# Shaping a nanobody against the helical surface of SpoIIID

A glutamate sat at the centre of the site, on a helical surface where acidic side chains lay beside aromatic rings. The target was SpoIIID, a transcriptional regulator of sporulation in Bacillota, and the binder was a 118-residue nanobody.

Target sequence: MRDYIEERAVEIADYIIENSATVRQTAKQFRISKSTVHKDVTERLLQINPSLAQEARKVLDMNKSERHIRGGMATREKYLHQHLRQM

Starting nanobody: QVQLVESGGGLVQAGGSLRLSCAASGSDFRPRGMGWYRQAPGKQRDFLAVIGFFGTTRYADSVKGRFTISRDNAKNTAYLQMNSLKVEDTAVYYCAAGDHYNSAADYWGQGTQVTVSS

The predicted pose of the binder on its target:
Amino acid sequence: MRDYIEERAVEIADYIIENSATVRQTAKQFRISKSTVHKDVTERLLQINPSLAQEARKVLDMNKSERHIRGGMATREKYLHQHLRQM
Amino acid sequence: QVQLVESGGGLVQAGGSLRLSCAASGSDFRPRGMGWYRQAPGKQRDFLAVIGFFGTTRYADSVKGRFTISRDNAKNTAYLQMNSLKVEDTAVYYCAAGDHYNSAADYWGQGTQVTVSS
């Protein structure tokens, strides 16, 4: 259960960053409440990957100002490189 | 330890389609990132796609629109549907898995050859 929820938090953050998604869009995509999305990004993800949590939060803040296209790209590249590191 | 077994490689004509499978087994089957890479002779290993347990996907720009990654969590299996294949897609295709969607790949399959003839 807890490990499952932590994986969800990581995927939620990546979805937000990749798609410049709002909390409402993310909640719909994952079929969970908006409060669960918020808790996953702010509480749960901070314990796992604070940098990713901050980048996802930046995207959510930018969505309110409609400047969301490039907000998460640098974090995504670092995240992908870490994923590829063992090649 | 996790073992990854690829299948579905082979010879296909340009413009054709092929579906690769990667079955994961071992002592730790909790939700993991699974992905596909390829390596052509004389080139570096290239990232193609990754999928998380909840279905979040990411693709390399070079294959976006032609390749689709999916997974069946009940079978612990990831798939790569490859459409509109080109001779340039000829390579050994590797399945990879990590502890989490965003972690480095910890496990690799042995690779399966895909050859696209014109």
């Amino acid at each position: 259960m807890r490990d499952y929820i932590e994986e969800r938090a990581v995927e939620i953050a990546d979805y937000i960053i990749e798609n410049s998604a709002t909390v409402r869009q993310t909640a719909k995509q994952f079929r969970i409440s908006k409060s669960t999305v918020h808790k996953d990004v702010t509480e749960r993800l901070l314990q796992i990957n604070p940098s990713l949590a901050q980048e996802a939060r930046k995207v959510l803040d930018m969505n309110k100002s409609e400047r969301h296209i490039r907000g998460g790209m640098a974090t995504r590249e670092k995240y992908l490189h870490q994923h590829l590191r063992q090649m | 330890q996790v073992q990854l077994v690829e299948s579905g490689g082979g010879l296909v004509q340009a413009g054709g389609s092929l579906r690769l499978s990667c079955a994961a087994s071992g002592s730790d089957f909790r939700p993991r990132g699974m992905g596909w890479y390829r390596q052509a002779p004389g080139k570096q290993r290239d990232f193609l796609a990754v999928i998380g347990f909840f279905g979040t996907t990411r693709y390399a720009d070079s294959v976006k629109g032609r390749f689709t990654i999916s997974r069946d969590n009940a079978k612990n299996t990831a798939y790569l549907q490859m459409n509109s294949l080109k001779v340039e897609d000829t390579a050994v295709y590797y399945c990879a898995a990590g502890d989490h969607y965003n972690s480095a790949a910890d496990y690799w399959g042995q690779g399966t050859q895909v050859t696209v003839s014109s």

All structures and outcomes here came from computation, and none from experiment. Residues were numbered sequentially along each chain, without an antibody numbering scheme. Each variant was built on, and compared with, the best design so far, called the working design.

## Variant 1: T56A

T56A, in CDR2, was predicted to make the nanobody bind better. The starting design had no reliable placement on the target. Now A56 nestled against target E11, Y15 and F30, and its backbone hydrogen-bonded to E11. A methyl group probably fitted between these rings more easily than branched, polar threonine. The swap was kept.

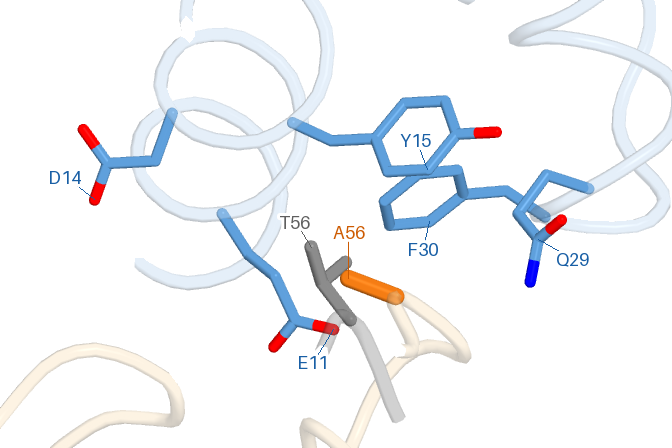
T56A near target E11, Y15 and F30, with the old side chain gray, the new one orange and target residues blue. Throughout, dashed lines are the polar contacts of just the one model drawn; the text goes by what most predictions agree on, which may be fewer bonds.

## Variant 2: F53P, F54I and N102D

F53P, F54I and N102D were predicted to leave a far poorer binder, and were dropped. Binder F53 had rested on target Y4, and F54 on target Y4, E7, R8, E11 and F30, with both backbones bonded to E11. N102 had only grazed target D14. No dependable pose remained, plausibly because both rings were gone, though the swaps were not separated.

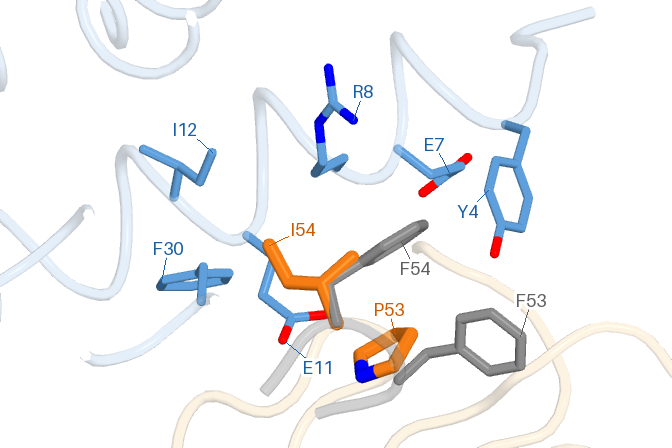
F53P and F54I laid onto the earlier pose, near target Y4, E11 and F30.

## Variant 3: Y101I

The Y101I variant's computed affinity decreased. In CDR3, Y101 had lain against target E11, D14 and E18, hydrogen-bonding to E18. Isoleucine touched D14 and Y15 instead, while binder N102 gained contact with E18. Losing the hydrogen bond may have outweighed these gains, and tyrosine stayed.

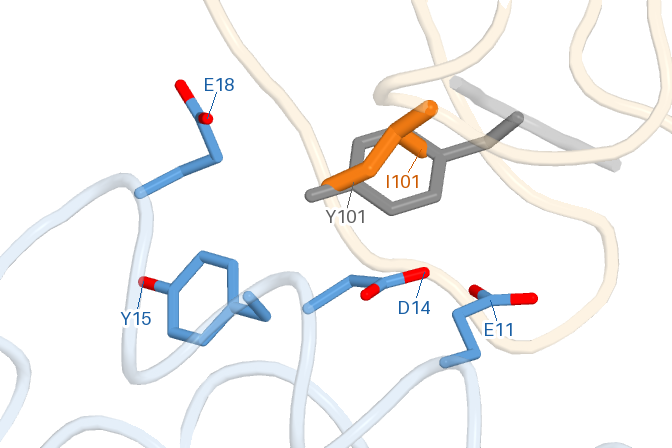
Y101I beside target E11, D14, Y15 and E18.

## Variant 4: S103K

S103K made the modelled binding worse and was discarded. Serine, in CDR3, had made no lasting contact, and lysine only brushed target H83. The nanobody shifted and its T57 lost a hydrogen bond to target Q29, suggesting an indirect cost.

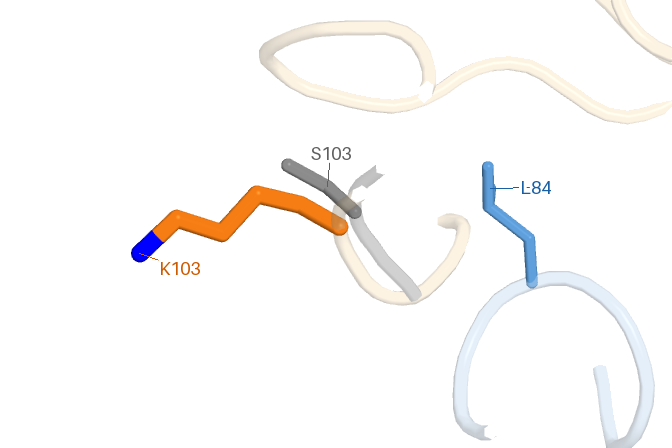
S103K near target L84, with the old binder laid onto the new pose.

## Variant 5: F53L, R58K and A104P

F53L, R58K and A104P gave a poorer predicted binder and were not kept. L53 preserved the backbone bond to target E11 but lost contact with Y4. K58 still touched target E18, without arginine's salt bridge. Position 104 stayed off the target, and the pose moved. Either CDR2 loss could have mattered.

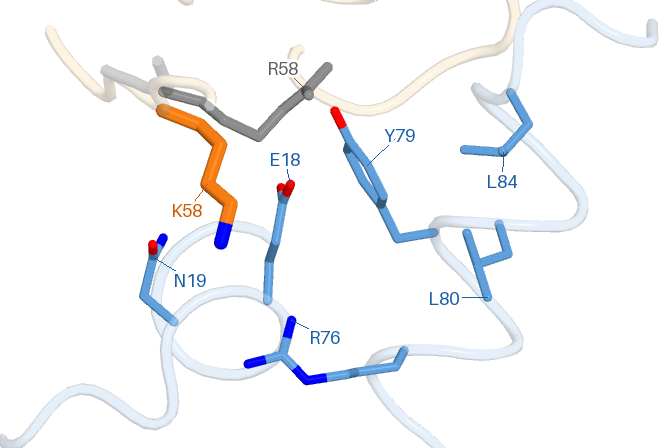
R58K with target residues including E18 and N19.

## Variant 6: F54N

With F54N, predicted affinity fell sharply, so phenylalanine stayed. Its ring had lain among target Y4, E7, R8, E11 and F30, and without it the nanobody could not be placed reliably. A small polar amide probably could not cover the aromatic rings and the carbon stems of those charged side chains.

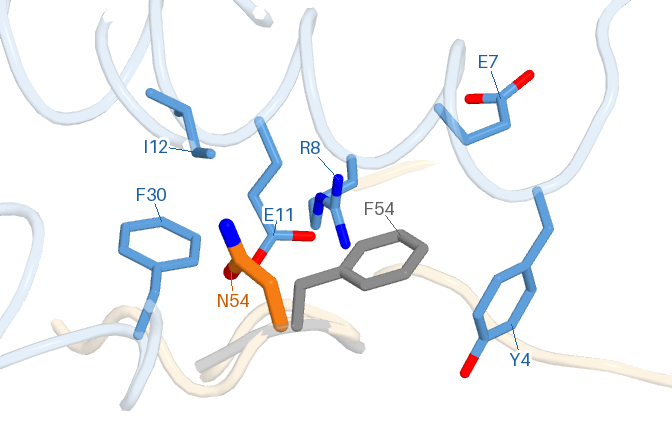
F54N laid onto the earlier pose, among target Y4, R8, E11 and F30.

## Variant 7: H100R, Y101I and N102T

H100R, Y101I and N102T together improved predicted binding and entered the working design. Where histidine had made no steady contact, R100 lay against target V10 and formed a salt bridge with D14. I101 retained only D14, while T102 settled against D14 and E18. The pose shifted, and the backbone of binder T57 bonded to target N19.

A long, positive side chain plausibly suited this acidic surface, but no single swap could take the credit. Y101I, unfavorable alone, was at least tolerated in this company.

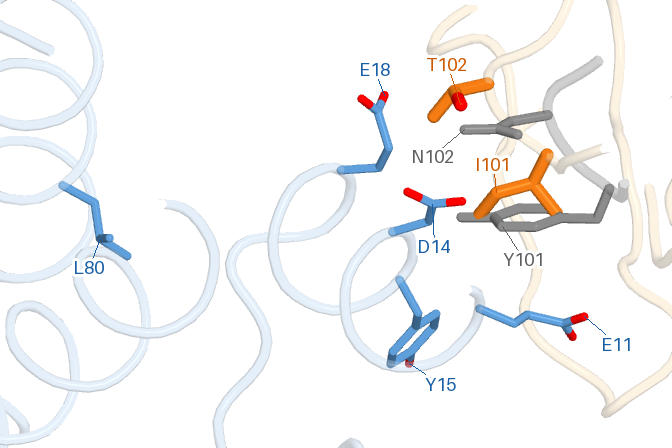
Y101I and N102T beside target D14, Y15 and E18.

## Variant 8: A104P

A104P was predicted to leave the binder essentially unchanged, and was not adopted. The pose moved, but neither alanine nor proline at this CDR3 position engaged the target consistently.

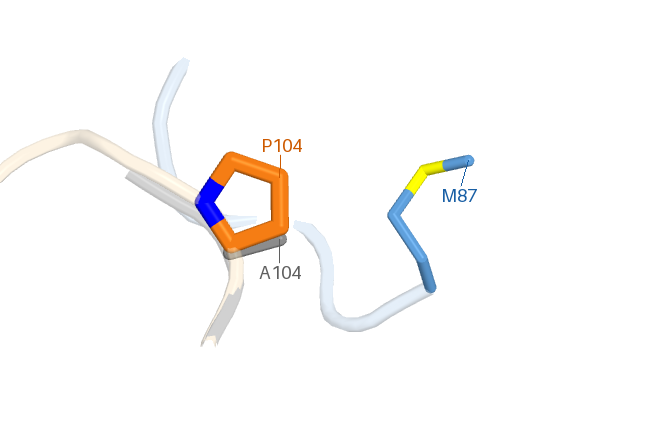
A104P near target M87, with the old binder laid onto the new pose.

## Variant 9: F53L

The F53L variant's modelled affinity decreased, and F53 was retained. The backbone bond to target E11 survived, but contact with Y4 disappeared. Made alone, this swap suggested that the ring offered a reach or flat surface that leucine lacked.

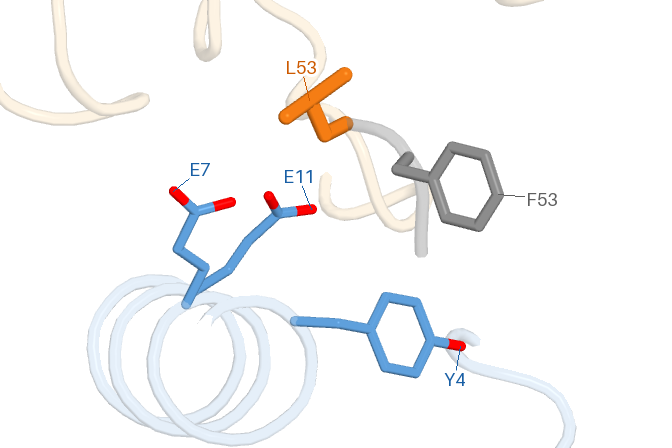
F53L beside target Y4, E7 and E11.

## Variant 10: F54K

F54K made computed binding far worse and was rejected. No credible pose survived the loss of the ring between target Y4 and F30. Although target E7 and E11 were close, a positive charge apparently could not replace aromatic packing.

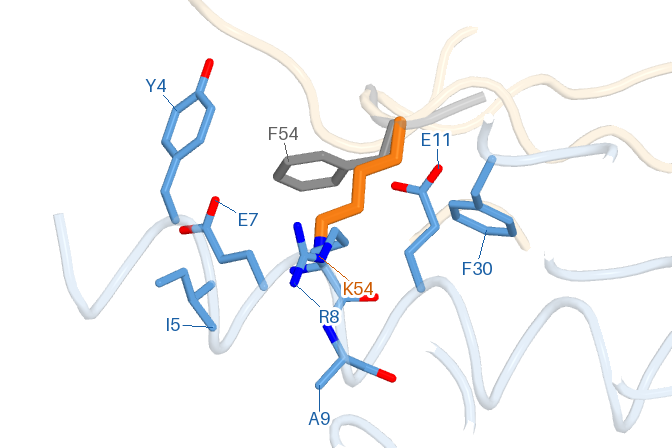
F54K laid onto the earlier pose, among target Y4, E7, E11 and F30.

## Variant 11: G52L

G52L was expected to leave a much poorer binder, so glycine stayed. G52 had just skimmed target E11, whereas the leucine variant had no settled placement. A side chain here may have crowded the interface or distorted the CDR2 backbone that held E11.

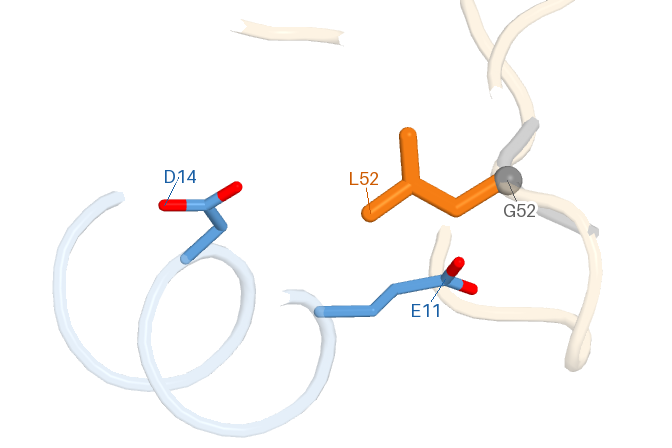
G52L laid onto the earlier pose, near target E11 and D14.

## Variant 12: G52Y, F53W and T57L

With G52Y, F53W and T57L, predicted affinity dropped steeply, and all were discarded. The old residues had met target E11, Y4 and N19, but the variant lacked a trustworthy pose. Bulk at position 52 was again a suspect, although the other swaps could have contributed.

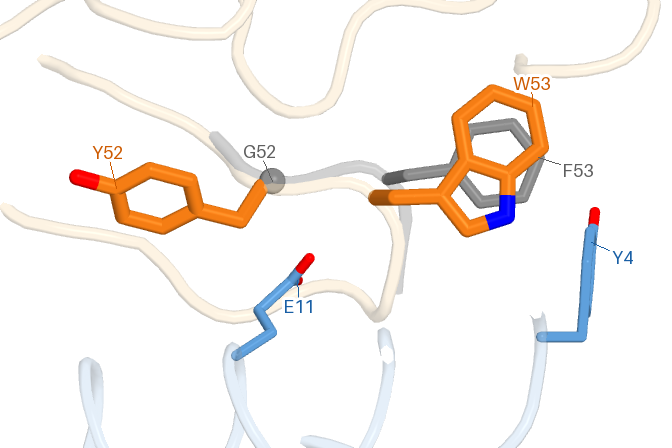
G52Y and F53W laid onto the earlier pose, near target Y4 and E11.

## Variant 13: G33A, D99K and A104P

G33A, D99K and A104P were modelled to make the nanobody bind better, and were carried forward. None of these positions held a steady target contact before or after, so contacts did not explain the gain. Stiffer loops, or a more positive CDR3 facing an acidic site, were possible reasons.

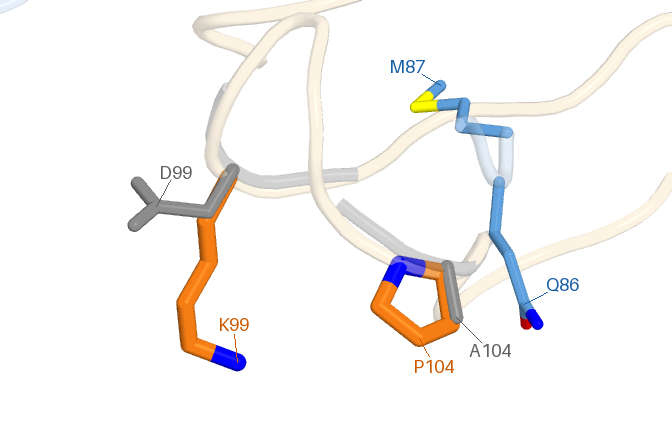
D99K and A104P with target Q86 and M87, the old binder laid onto the new pose.

## Variant 14: R32T

R32T left predicted binding about the same and was not taken up. In CDR1, arginine had leaned on target E7 and formed a salt bridge with it, while threonine merely grazed E11. That bridge apparently added little, as often happens when water competes for the charges.

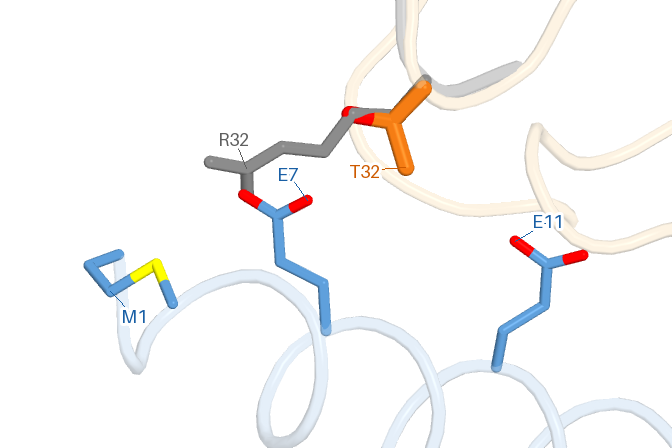
R32T with target M1, E7 and E11.

## Variant 15: A33G, F54L and A105V

Computed affinity decreased greatly with A33G, F54L and A105V, and none was kept. The nanobody no longer had a reliable pose. Of the replaced residues, only F54 had steadily touched the target. Even hydrophobic leucine may therefore have been a poor substitute, though it was not tested alone.

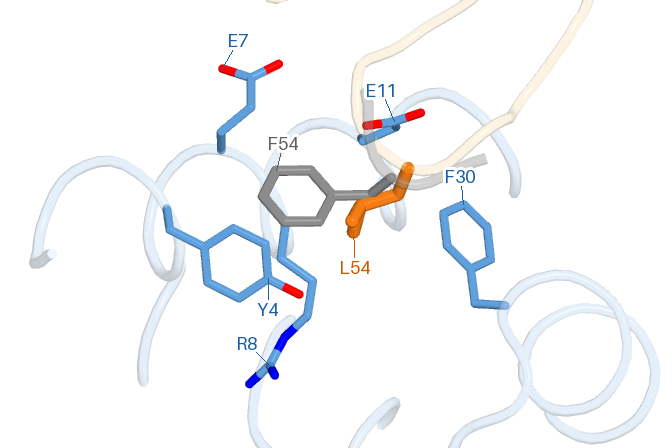
F54L among target Y4, E7, R8, E11 and F30.

## Variant 16: R58K, Y59R and A96E

R58K, Y59R and A96E made little difference to modelled binding, so the working design stood. In a shifted pose, K58 hydrogen-bonded to the backbone of target E18, where arginine had packed against that residue. One contact perhaps compensated for the other. Binder positions 59 and 96 made no lasting contact.

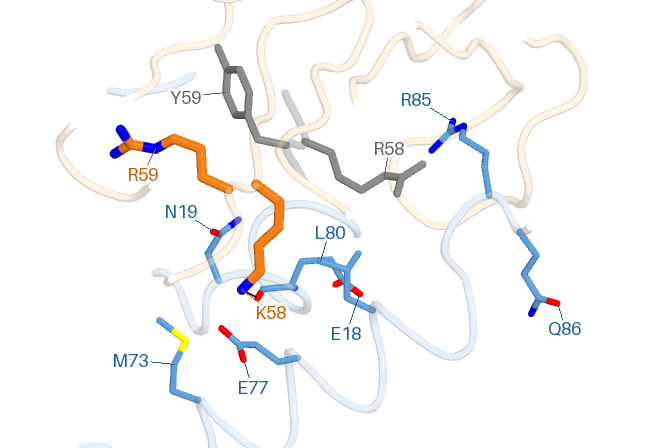
R58K and Y59R with target residues including E18 and N19.

## Variant 17: A97T

A97T was predicted to give a better binder and was kept. Neither residue, at the base of CDR3, held on to the target. Elsewhere, binder P31 gained contact with target E7, and binder R32 lost its salt bridge to it. The benefit may have come indirectly, through how the loops were seated.

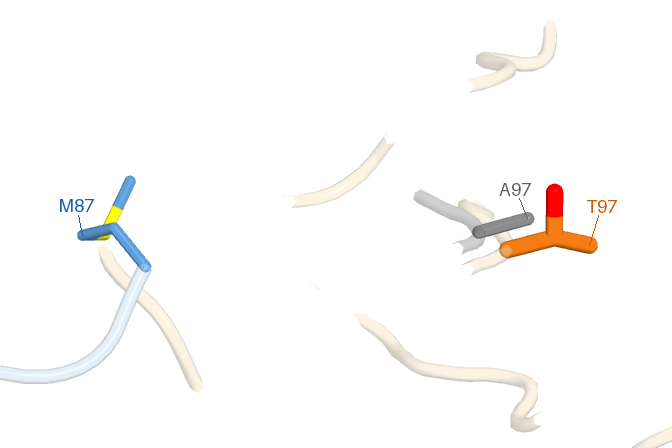
A97T with target M87.

## The final design

Variant 17 was the overall best, predicted to bind far better than the start and with a confidently modelled interface. It carried G33A, T56A, A97T, D99K, H100R, Y101I, N102T and A104P.

Final nanobody: QVQLVESGGGLVQAGGSLRLSCAASGSDFRPRAMGWYRQAPGKQRDFLAVIGFFGATRYADSVKGRFTISRDNAKNTAYLQMNSLKVEDTAVYYCATGKRITSPADYWGQGTQVTVSS

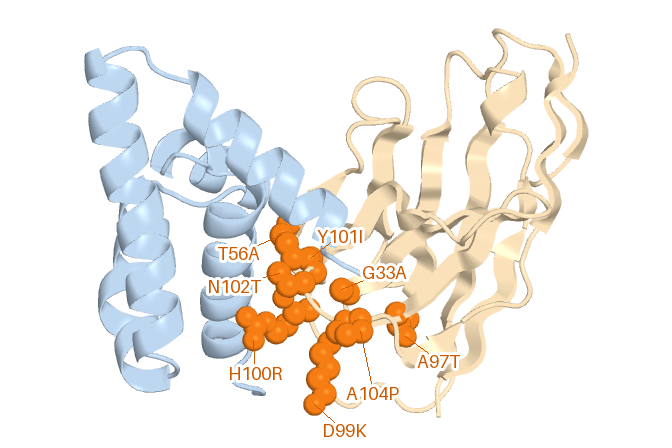
The final complex, with the target pale blue, the binder pale orange and side chains that differ from the start as orange spheres.

## What SpoIIID asked of a binder

The predictions favored a CDR2 whose backbone, from F53 through A56, hydrogen-bonded to target E11, the central glutamate. They preferred phenylalanine at 53 and especially at 54, with glycine at 52 and small alanine at 56. Binder T57 added hydrogen bonds to target N19 and Q29, and R58 rested on target E18.

In CDR3, they favored R100, I101 and T102 as a group, supplying a positive charge and packing around target D14. In CDR1, R30 and P31 met target E7, while the R32 salt bridge appeared dispensable. The changes to avoid, by these predictions, were removing either CDR2 phenylalanine, adding bulk at 52, placing lysine at 103, and making Y101I on its own.